# A helical minibinder against ribosomal protein uS15

The starting design is an 88-residue helical minibinder that the model cannot place with confidence on its target, small ribosomal subunit protein uS15. All structures and effects on binding described here are computed predictions, not laboratory measurements.

Target sequence: MPLSKEQKQEVMEKYKLHEHDTGSPEVQIAILTEKIKQLNEHLKTHQQDHASRRGLLKMVGKRRGLLNYLKSNSADRYLELIKKLGLRK

Starting design: PSELEILEMEALRLIGLLEKGEVKNAKHLMEVMGAMISTLDQMIDVIMEDYTSPDGKRTKEQAVADIERVHNHHYRFVALMEEWMANN

Here is the predicted structure of the unmutated complex.
Amino acid sequence: MPLSKEQKQEVMEKYKLHEHDTGSPEVQIAILTEKIKQLNEHLKTHQQDHASRRGLLKMVGKRRGLLNYLKSNSADRYLELIKKLGLRK
Amino acid sequence: PSELEILEMEALRLIGLLEKGEVKNAKHLMEVMGAMISTLDQMIDVIMEDYTSPDGKRTKEQAVADIERVHNHHYRFVALMEEWMANN
Repeated sequence: MPLSKEQKQEVMEKYKLHEHDTGSPEVQIAILTEKIKQLNEHLKTHQQDHASRRGLLKMVGKRRGLLNYLKSNSADRYLELIKKLGLRK
Repeated sequence: PSELEILEMEALRLIGLLEKGEVKNAKHLMEVMGAMISTLDQMIDVIMEDYTSPDGKRTKEQAVADIERVHNHHYRFVALMEEWMANN
């Protein structure tokens, strides 16, 4: 369940650390969080889609690594990202 | 028990369903996953509300540790889901 080009761009603009940020931990985590959310919604009605479930597990693992990296480098950046992710609800 | 403790007990109960072999089919797995996601989201909301509130008592270090526990519950749950899918 890939994000649309427009959805990906919107996420990148909201979470970028600077104007040219396309790959910071914050941006990558935000993109993965949106992908995970969309895949969770998909799986509520496609419960036998085993390929998508495996994709979900892979994305959660990647996000875990990035979150651990961010936490180790800066508690302030980590908590600010968590706050921003919660506000999108 | 605090609101956070009640929510964490529910997360552990849901993890326990997978650990004890009590999830019967893919439909049941998805229901448990939905409940788990909702529970973990509520835990983060409680932690961040307390951390950011003028009246809150949770320090930065406590918030980081508590959110780490939430993510560890999610990672454990995901690992158990992977194991369940491999066997079912």

Each mutant is made from the working design, meaning the best so far, and compared with it. Replacements are always in the binder.

## The binder's second and third helices

With phenylalanine in place of Ile37, predicted binding is about equivalent to that of the starting design. Neither version has a reliable pose, so contacts cannot show what the larger side chain does in helix 2. Ile37 stays.

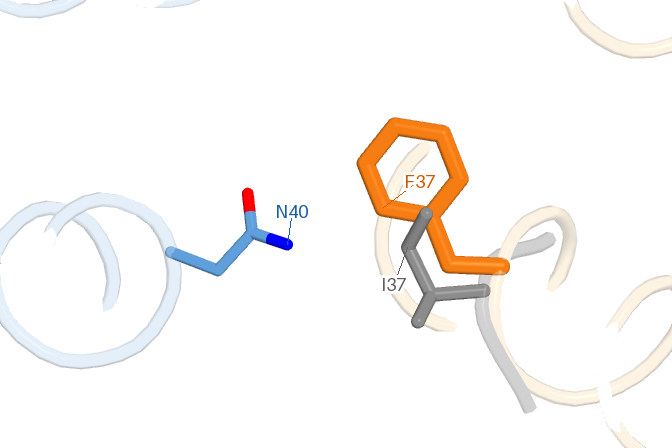
Phenylalanine (orange) in place of Ile37 (gray), with the target's Asn40 (blue). Each close-up shows one of several predicted models, with close polar atoms joined by dashes; some don't hold up in repeat predictions, and the text doesn't count them.

Introducing glutamine in place of Leu29 and isoleucine in place of Met85 lowers predicted affinity. One makes a helix 2 position polar, and the other puts a branched side chain in helix 3. With the pose uncertain before and after, neither can be singled out, and both are dropped.

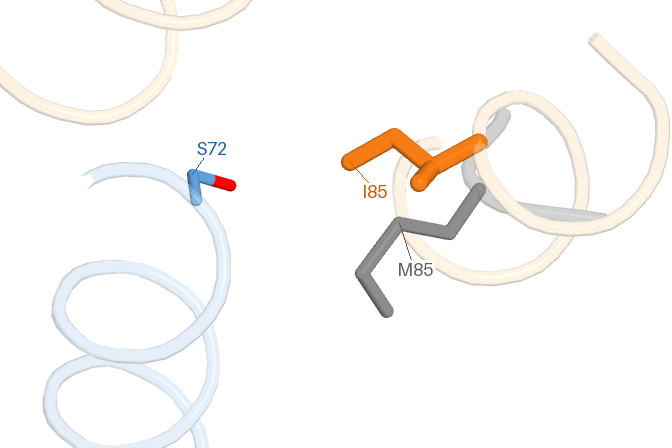
Isoleucine in place of Met85, with the target's Ser72 and the old binder laid onto the new pose.

The mutant with tyrosine in place of Val64 and glutamine in place of Glu68 is expected to bind less strongly. It adds bulk and removes a negative charge on helix 3, but there are no dependable contacts to explain the result. The working design is unchanged.

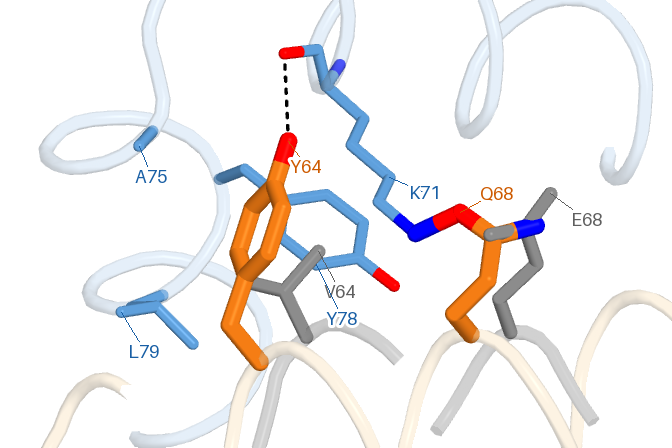
Tyrosine in place of Val64 and glutamine in place of Glu68, with the target's Lys71, Ala75, Tyr78 and Leu79.

For tyrosine in place of His71, the model reports improved binding. The binder now takes a defined position, with Tyr71 on helix 3 resting against the target's Leu67 and Ile82. The larger aromatic ring probably covers these nonpolar side chains better than histidine can. Tyr71 joins the working design.

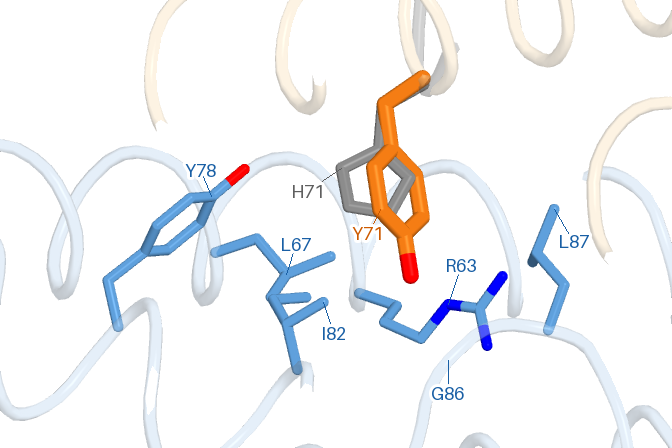
Tyrosine in place of His71, with target residues including Leu67, Tyr78 and Ile82.

## The target surfaces around Leu57 and Ile82

Once it carries tryptophan in place of Glu82, the binder is predicted to hold the target more loosely. Glu82 on helix 3 lies against the target's Leu57, whereas the mutant has no settled pose. A leucine neighbor might seem to invite a hydrophobic ring, but tryptophan may be too bulky here. Glu82 stays.

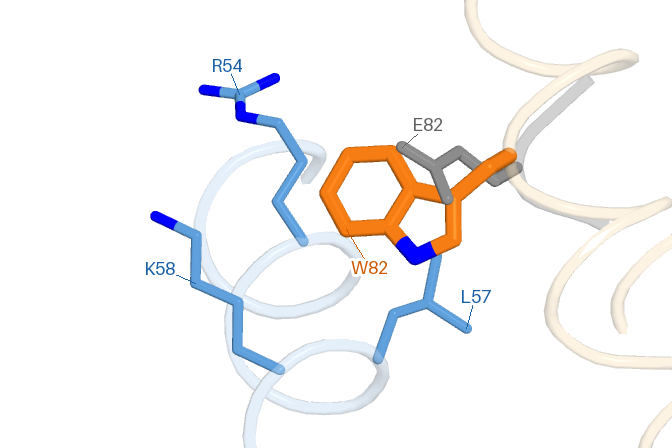
Tryptophan in place of Glu82, with the target's Arg54, Leu57 and Lys58.

Relative to the working design, tryptophan in place of Asp41 with methionine in place of Val64 strongly disfavors the modelled complex. Asp41 on helix 2 only grazes the target's Lys89, while the binder's Val64 nestles among the target's Lys71, Tyr78 and Leu79. The mutant cannot be placed reliably and is discarded. Both mutants that enlarge Val64 fare worse, suggesting limited room, though each carries a second replacement.

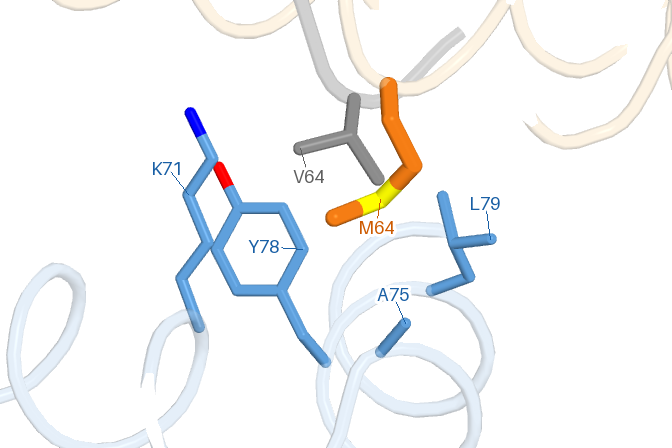
Methionine in place of Val64, with the target's Lys71, Ala75, Tyr78 and Leu79.

Phenylalanine in place of Leu29 ranks below the working design in predicted binding. Leu29 on helix 2 just brushes the target's Arg53, and the pose becomes uncertain with the ring there. So marginal a contact does little to explain the loss. Leu29 is retained.

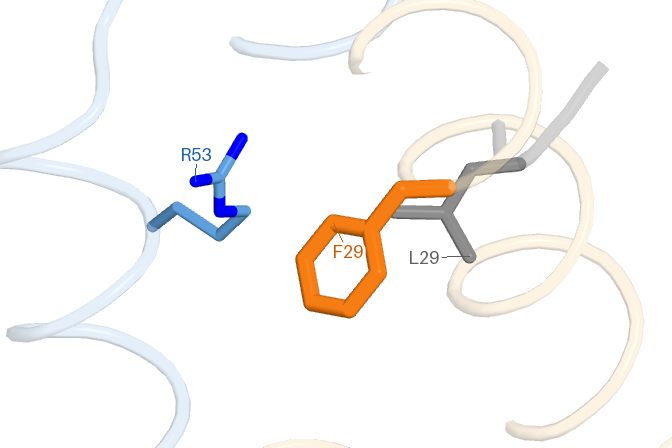
Phenylalanine in place of Leu29, with the target's Arg53.

Introducing glutamine in place of Tyr71 sharply decreases predicted affinity. The ring that meets the target's Leu67 and Ile82 is gone, as is the defined pose. Tyrosine outperforms both glutamine and histidine, which suggests that this site needs a broad, largely nonpolar surface. Tyr71 stays.

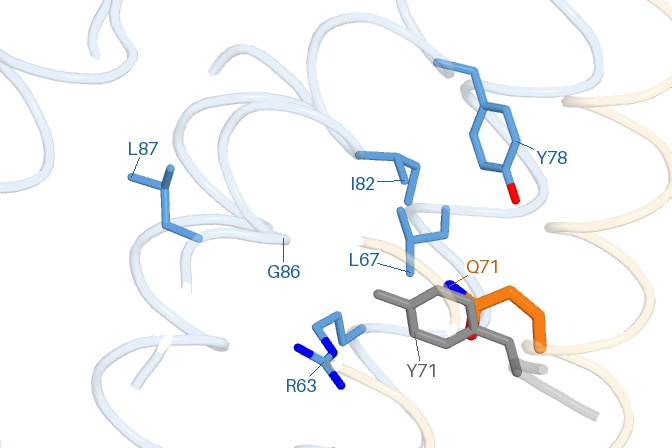
Glutamine in place of Tyr71, with target residues including Leu67, Tyr78 and Ile82.

The mutant with leucine in place of Ile67 is expected to bind less strongly. Ile67 on helix 3 fits against the target's Tyr78 and Ile82, but the leucine version has no trustworthy placement. The two side chains are isomers, so the position of the branch probably matters. The working design keeps isoleucine.

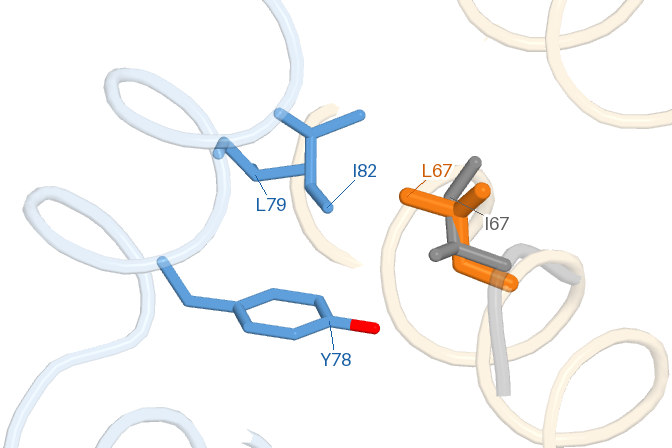
Leucine in place of Ile67, with the target's Tyr78, Leu79 and Ile82.

For phenylalanine in place of Met48 together with tyrosine in place of Met81, the model reports impaired binding. Met48 on helix 2 lies across the target's Leu79, Ile82 and Lys83, and Met81 on helix 3 only just reaches the target's Leu57. The mutant's pose is unresolved. Rigid rings may fit less well than flexible methionines, though the two effects cannot be separated. Both methionines remain.

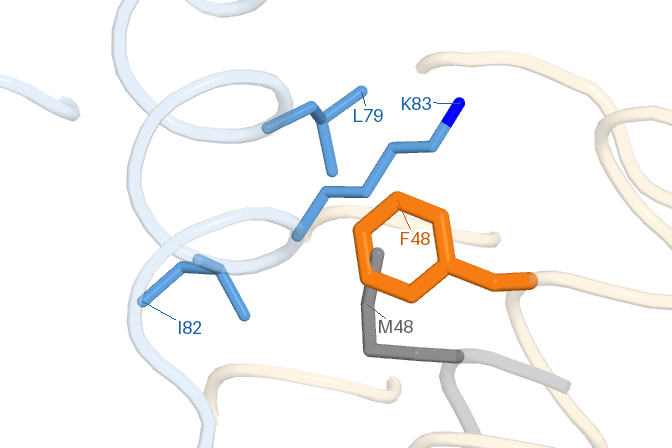
Phenylalanine in place of Met48, with the target's Leu79, Ile82 and Lys83.

## The target surface from Asn40 to Val60

Once it carries glutamine in place of Met30, the binder is predicted to hold the target far more tightly. Met30 on helix 2 rests against the target's Leu43, Gln47 and Arg53. Glutamine contacts the target's Leu43, Lys44 and Gln47 and adds hydrogen bonds to its Asn40 and Arg53. An amide of similar reach probably suits this mostly polar patch better.

Nearby, the binder's Ala26 gains contact with the target's Gln48, and the binder's Leu29 and Met81 settle against the target's Arg53. Gln30 is carried forward.

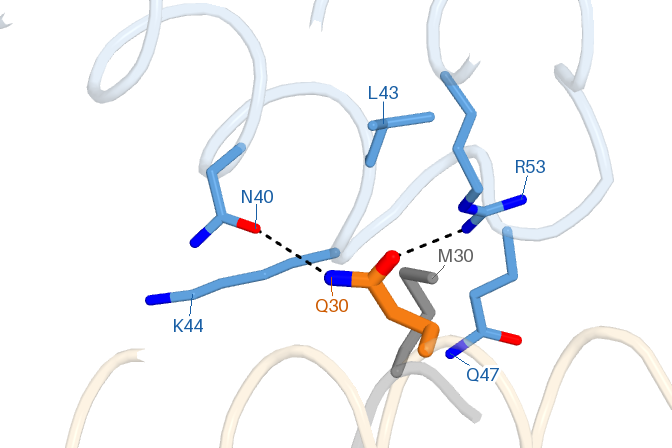
Glutamine in place of Met30, with the target's Asn40, Leu43, Lys44, Gln47 and Arg53.

Relative to the working design, leucine in place of His74 strongly disfavors the modelled complex. His74 on helix 3 sits against the target's Val60, and the mutant loses its clear placement. That contact does not explain the result, since leucine would ordinarily suit a valine neighbor. His74 stays.

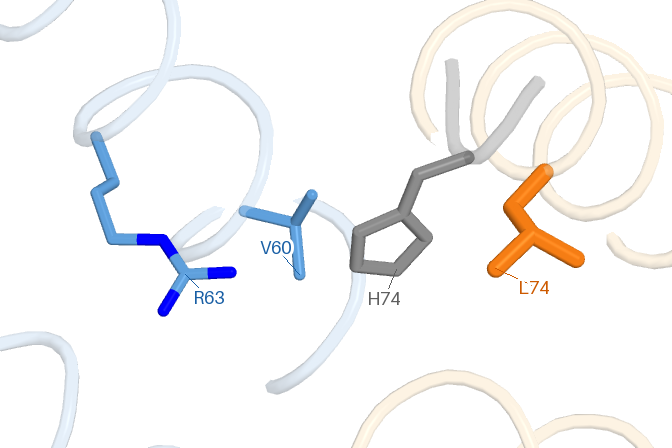
Leucine in place of His74, laid onto the earlier design's pose, with the target's Val60 and Arg63.

Threonine in place of Lys27, combined with tryptophan in place of Glu82, ranks far below the working design in predicted binding. The original residues touch the target's Gln47 and Leu57 respectively, and the mutant has no dependable pose. Tryptophan was unfavorable alone and probably contributes, but the share due to threonine is unknown. Neither is kept.

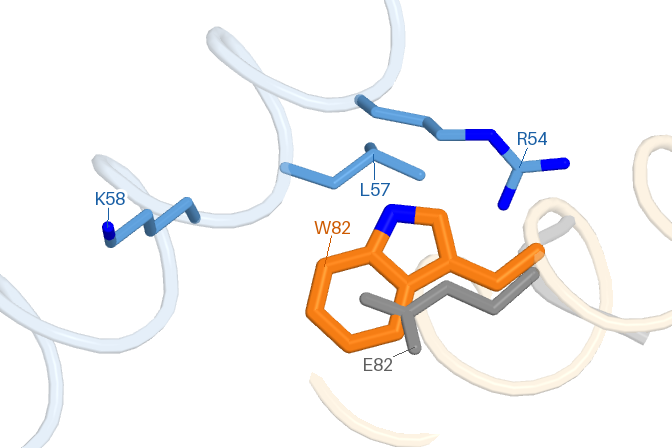
Tryptophan in place of Glu82, laid onto the earlier design's pose, with the target's Arg54, Leu57 and Lys58.

Introducing aspartate in place of both Ala26 and Gly34 increases predicted affinity. On helix 2, Ala26 touches the target's Gln48, and Gly34 has no consistent partner. Asp26 lies against the target's Gln47 and Gln48 and hydrogen bonds to its His50. Asp34 hydrogen bonds to the target's Asn40 and rests against its Lys44. Farther along, the binder's Met48 regains contact with the target's Leu79.

The carboxylates seem to extend the polar network around the binder's Gln30, although neither can take the credit alone. Both enter the working design.

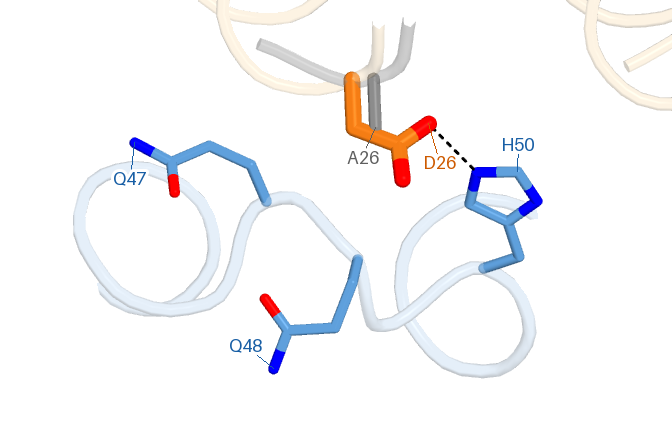
Aspartate in place of Ala26, with the target's Gln47, Gln48 and His50.

The mutant with phenylalanine in place of Gln30 and proline in place of Glu68 is expected to bind far less strongly. It takes a different pose, in which binder position 30 loses its hydrogen bonds to the target's Asn40 and Arg53 and meets the target's Leu57, Val60, Gly61 and Arg64 instead. Glu68 forms a salt bridge with the target's Lys71, whereas proline makes no lasting contact and may distort helix 3. Either replacement could be responsible, and both are discarded.

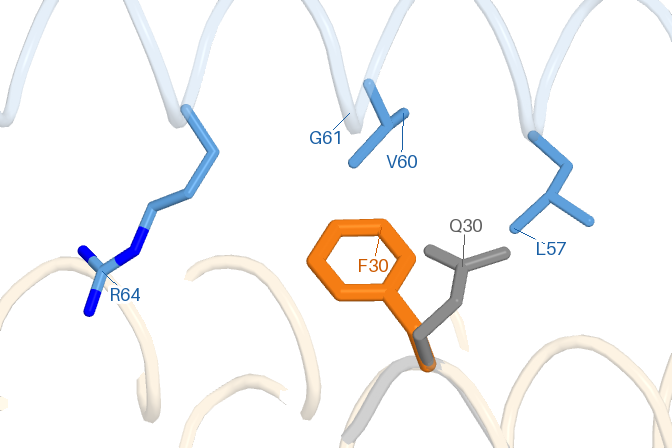
Phenylalanine in place of Gln30, with the target's Leu57, Val60, Gly61 and Arg64 and the old binder laid onto the new pose.

## Around the target's Arg64, Leu56 and Leu79

For aspartate in place of Tyr75, the model reports improved binding. Tyr75 on helix 3 lies against the target's Val60 and Arg64, while aspartate stays against that arginine and forms a salt bridge with it. The same arginine gains a salt bridge from the binder's Glu68 and contact with its Tyr71. The binder's Lys27 also meets the target's Gln47 again.

In exchange, the binder's Ala63, Tyr71 and Met81 lose their packing against the target's Leu79, Ile82 and Leu57 respectively. Charge pairing appears to outweigh these losses, and Asp75 is carried forward.

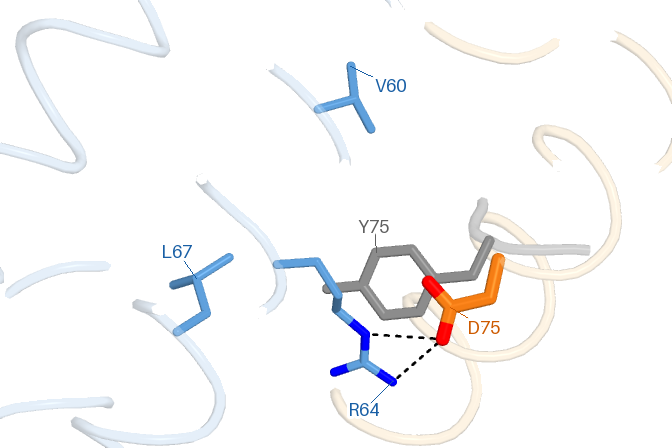
Aspartate in place of Tyr75, with the target's Val60, Arg64 and Leu67.

Once this working design carries phenylalanine in place of Ile37, it is predicted to bind about as before. Isoleucine only skims the target's Asn40, whereas the ring lies against the target's Asn40 and Leu56, and the binder's Met81 recovers the target's Leu57. However, the binder's Lys27 and Met85 part from the target's Gln47 and His50, and the binder's Asn72 loses a hydrogen bond to the target's Arg64. Gains and losses may cancel. Ile37 stays.

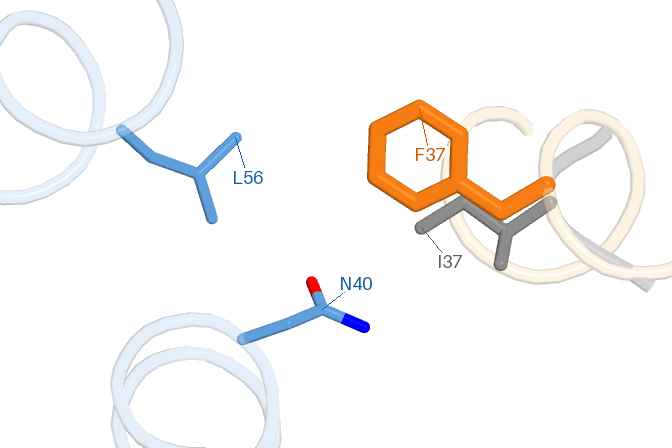
Phenylalanine in place of Ile37, with the target's Asn40 and Leu56.

Relative to the working design, arginine in place of Ala63 strongly disfavors the modelled complex. Ala63 on helix 3 makes only glancing contact with the target's Leu79, and the mutant cannot be positioned with confidence. A long, charged side chain probably fits poorly beside this nonpolar patch. Ala63 is retained.

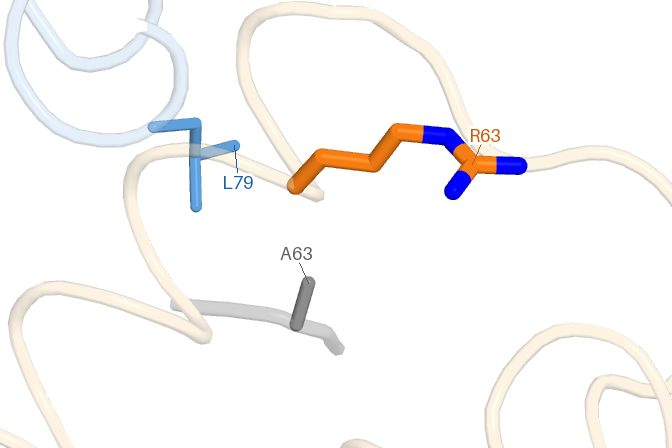
Arginine in place of Ala63, laid onto the earlier design's pose, with the target's Leu79.

## The whole interface

The best design overall differs from the start by Asp26, Gln30, Asp34, Tyr71 and Asp75. Its predicted binding is far better, and its interface is modelled with confidence.

Final design: PSELEILEMEALRLIGLLEKGEVKNDKHLQEVMDAMISTLDQMIDVIMEDYTSPDGKRTKEQAVADIERVYNHHDRFVALMEEWMANN

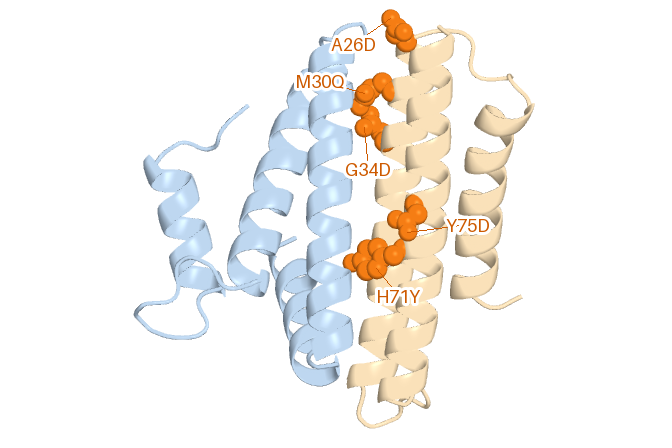
The final complex, with the target in pale blue, the binder in pale orange and side chains that differ from the start as orange spheres.

The predictions favor closely fitted nonpolar side chains against the target's Leu67, Tyr78, Leu79 and Ile82. The binder supplies Met48, Val64, Ile67 and Tyr71, with single replacements supporting isoleucine at 67, tyrosine at 71 and a small residue at 63.

Against the target's Asn40, His50 and Arg53, they favor hydrogen-bonding groups, namely the binder's Gln30 and, as a pair, Asp26 and Asp34. The target's Arg64 and Lys71 are best met by acids, here the binder's Glu68 and Asp75. Toward the end of helix 3, His74, Val78, Met81 and Met85 cover the target between His50 and Val60.

The predictions argue against assuming that more bulk or hydrophobicity helps. Replacements to avoid in the binder are phenylalanine at 29, arginine at 63, leucine at 67 or 74, glutamine at 71 and tryptophan at 82. Larger residues at 64 and loss of the acid at 68 also look unfavorable, though that evidence comes only from paired replacements.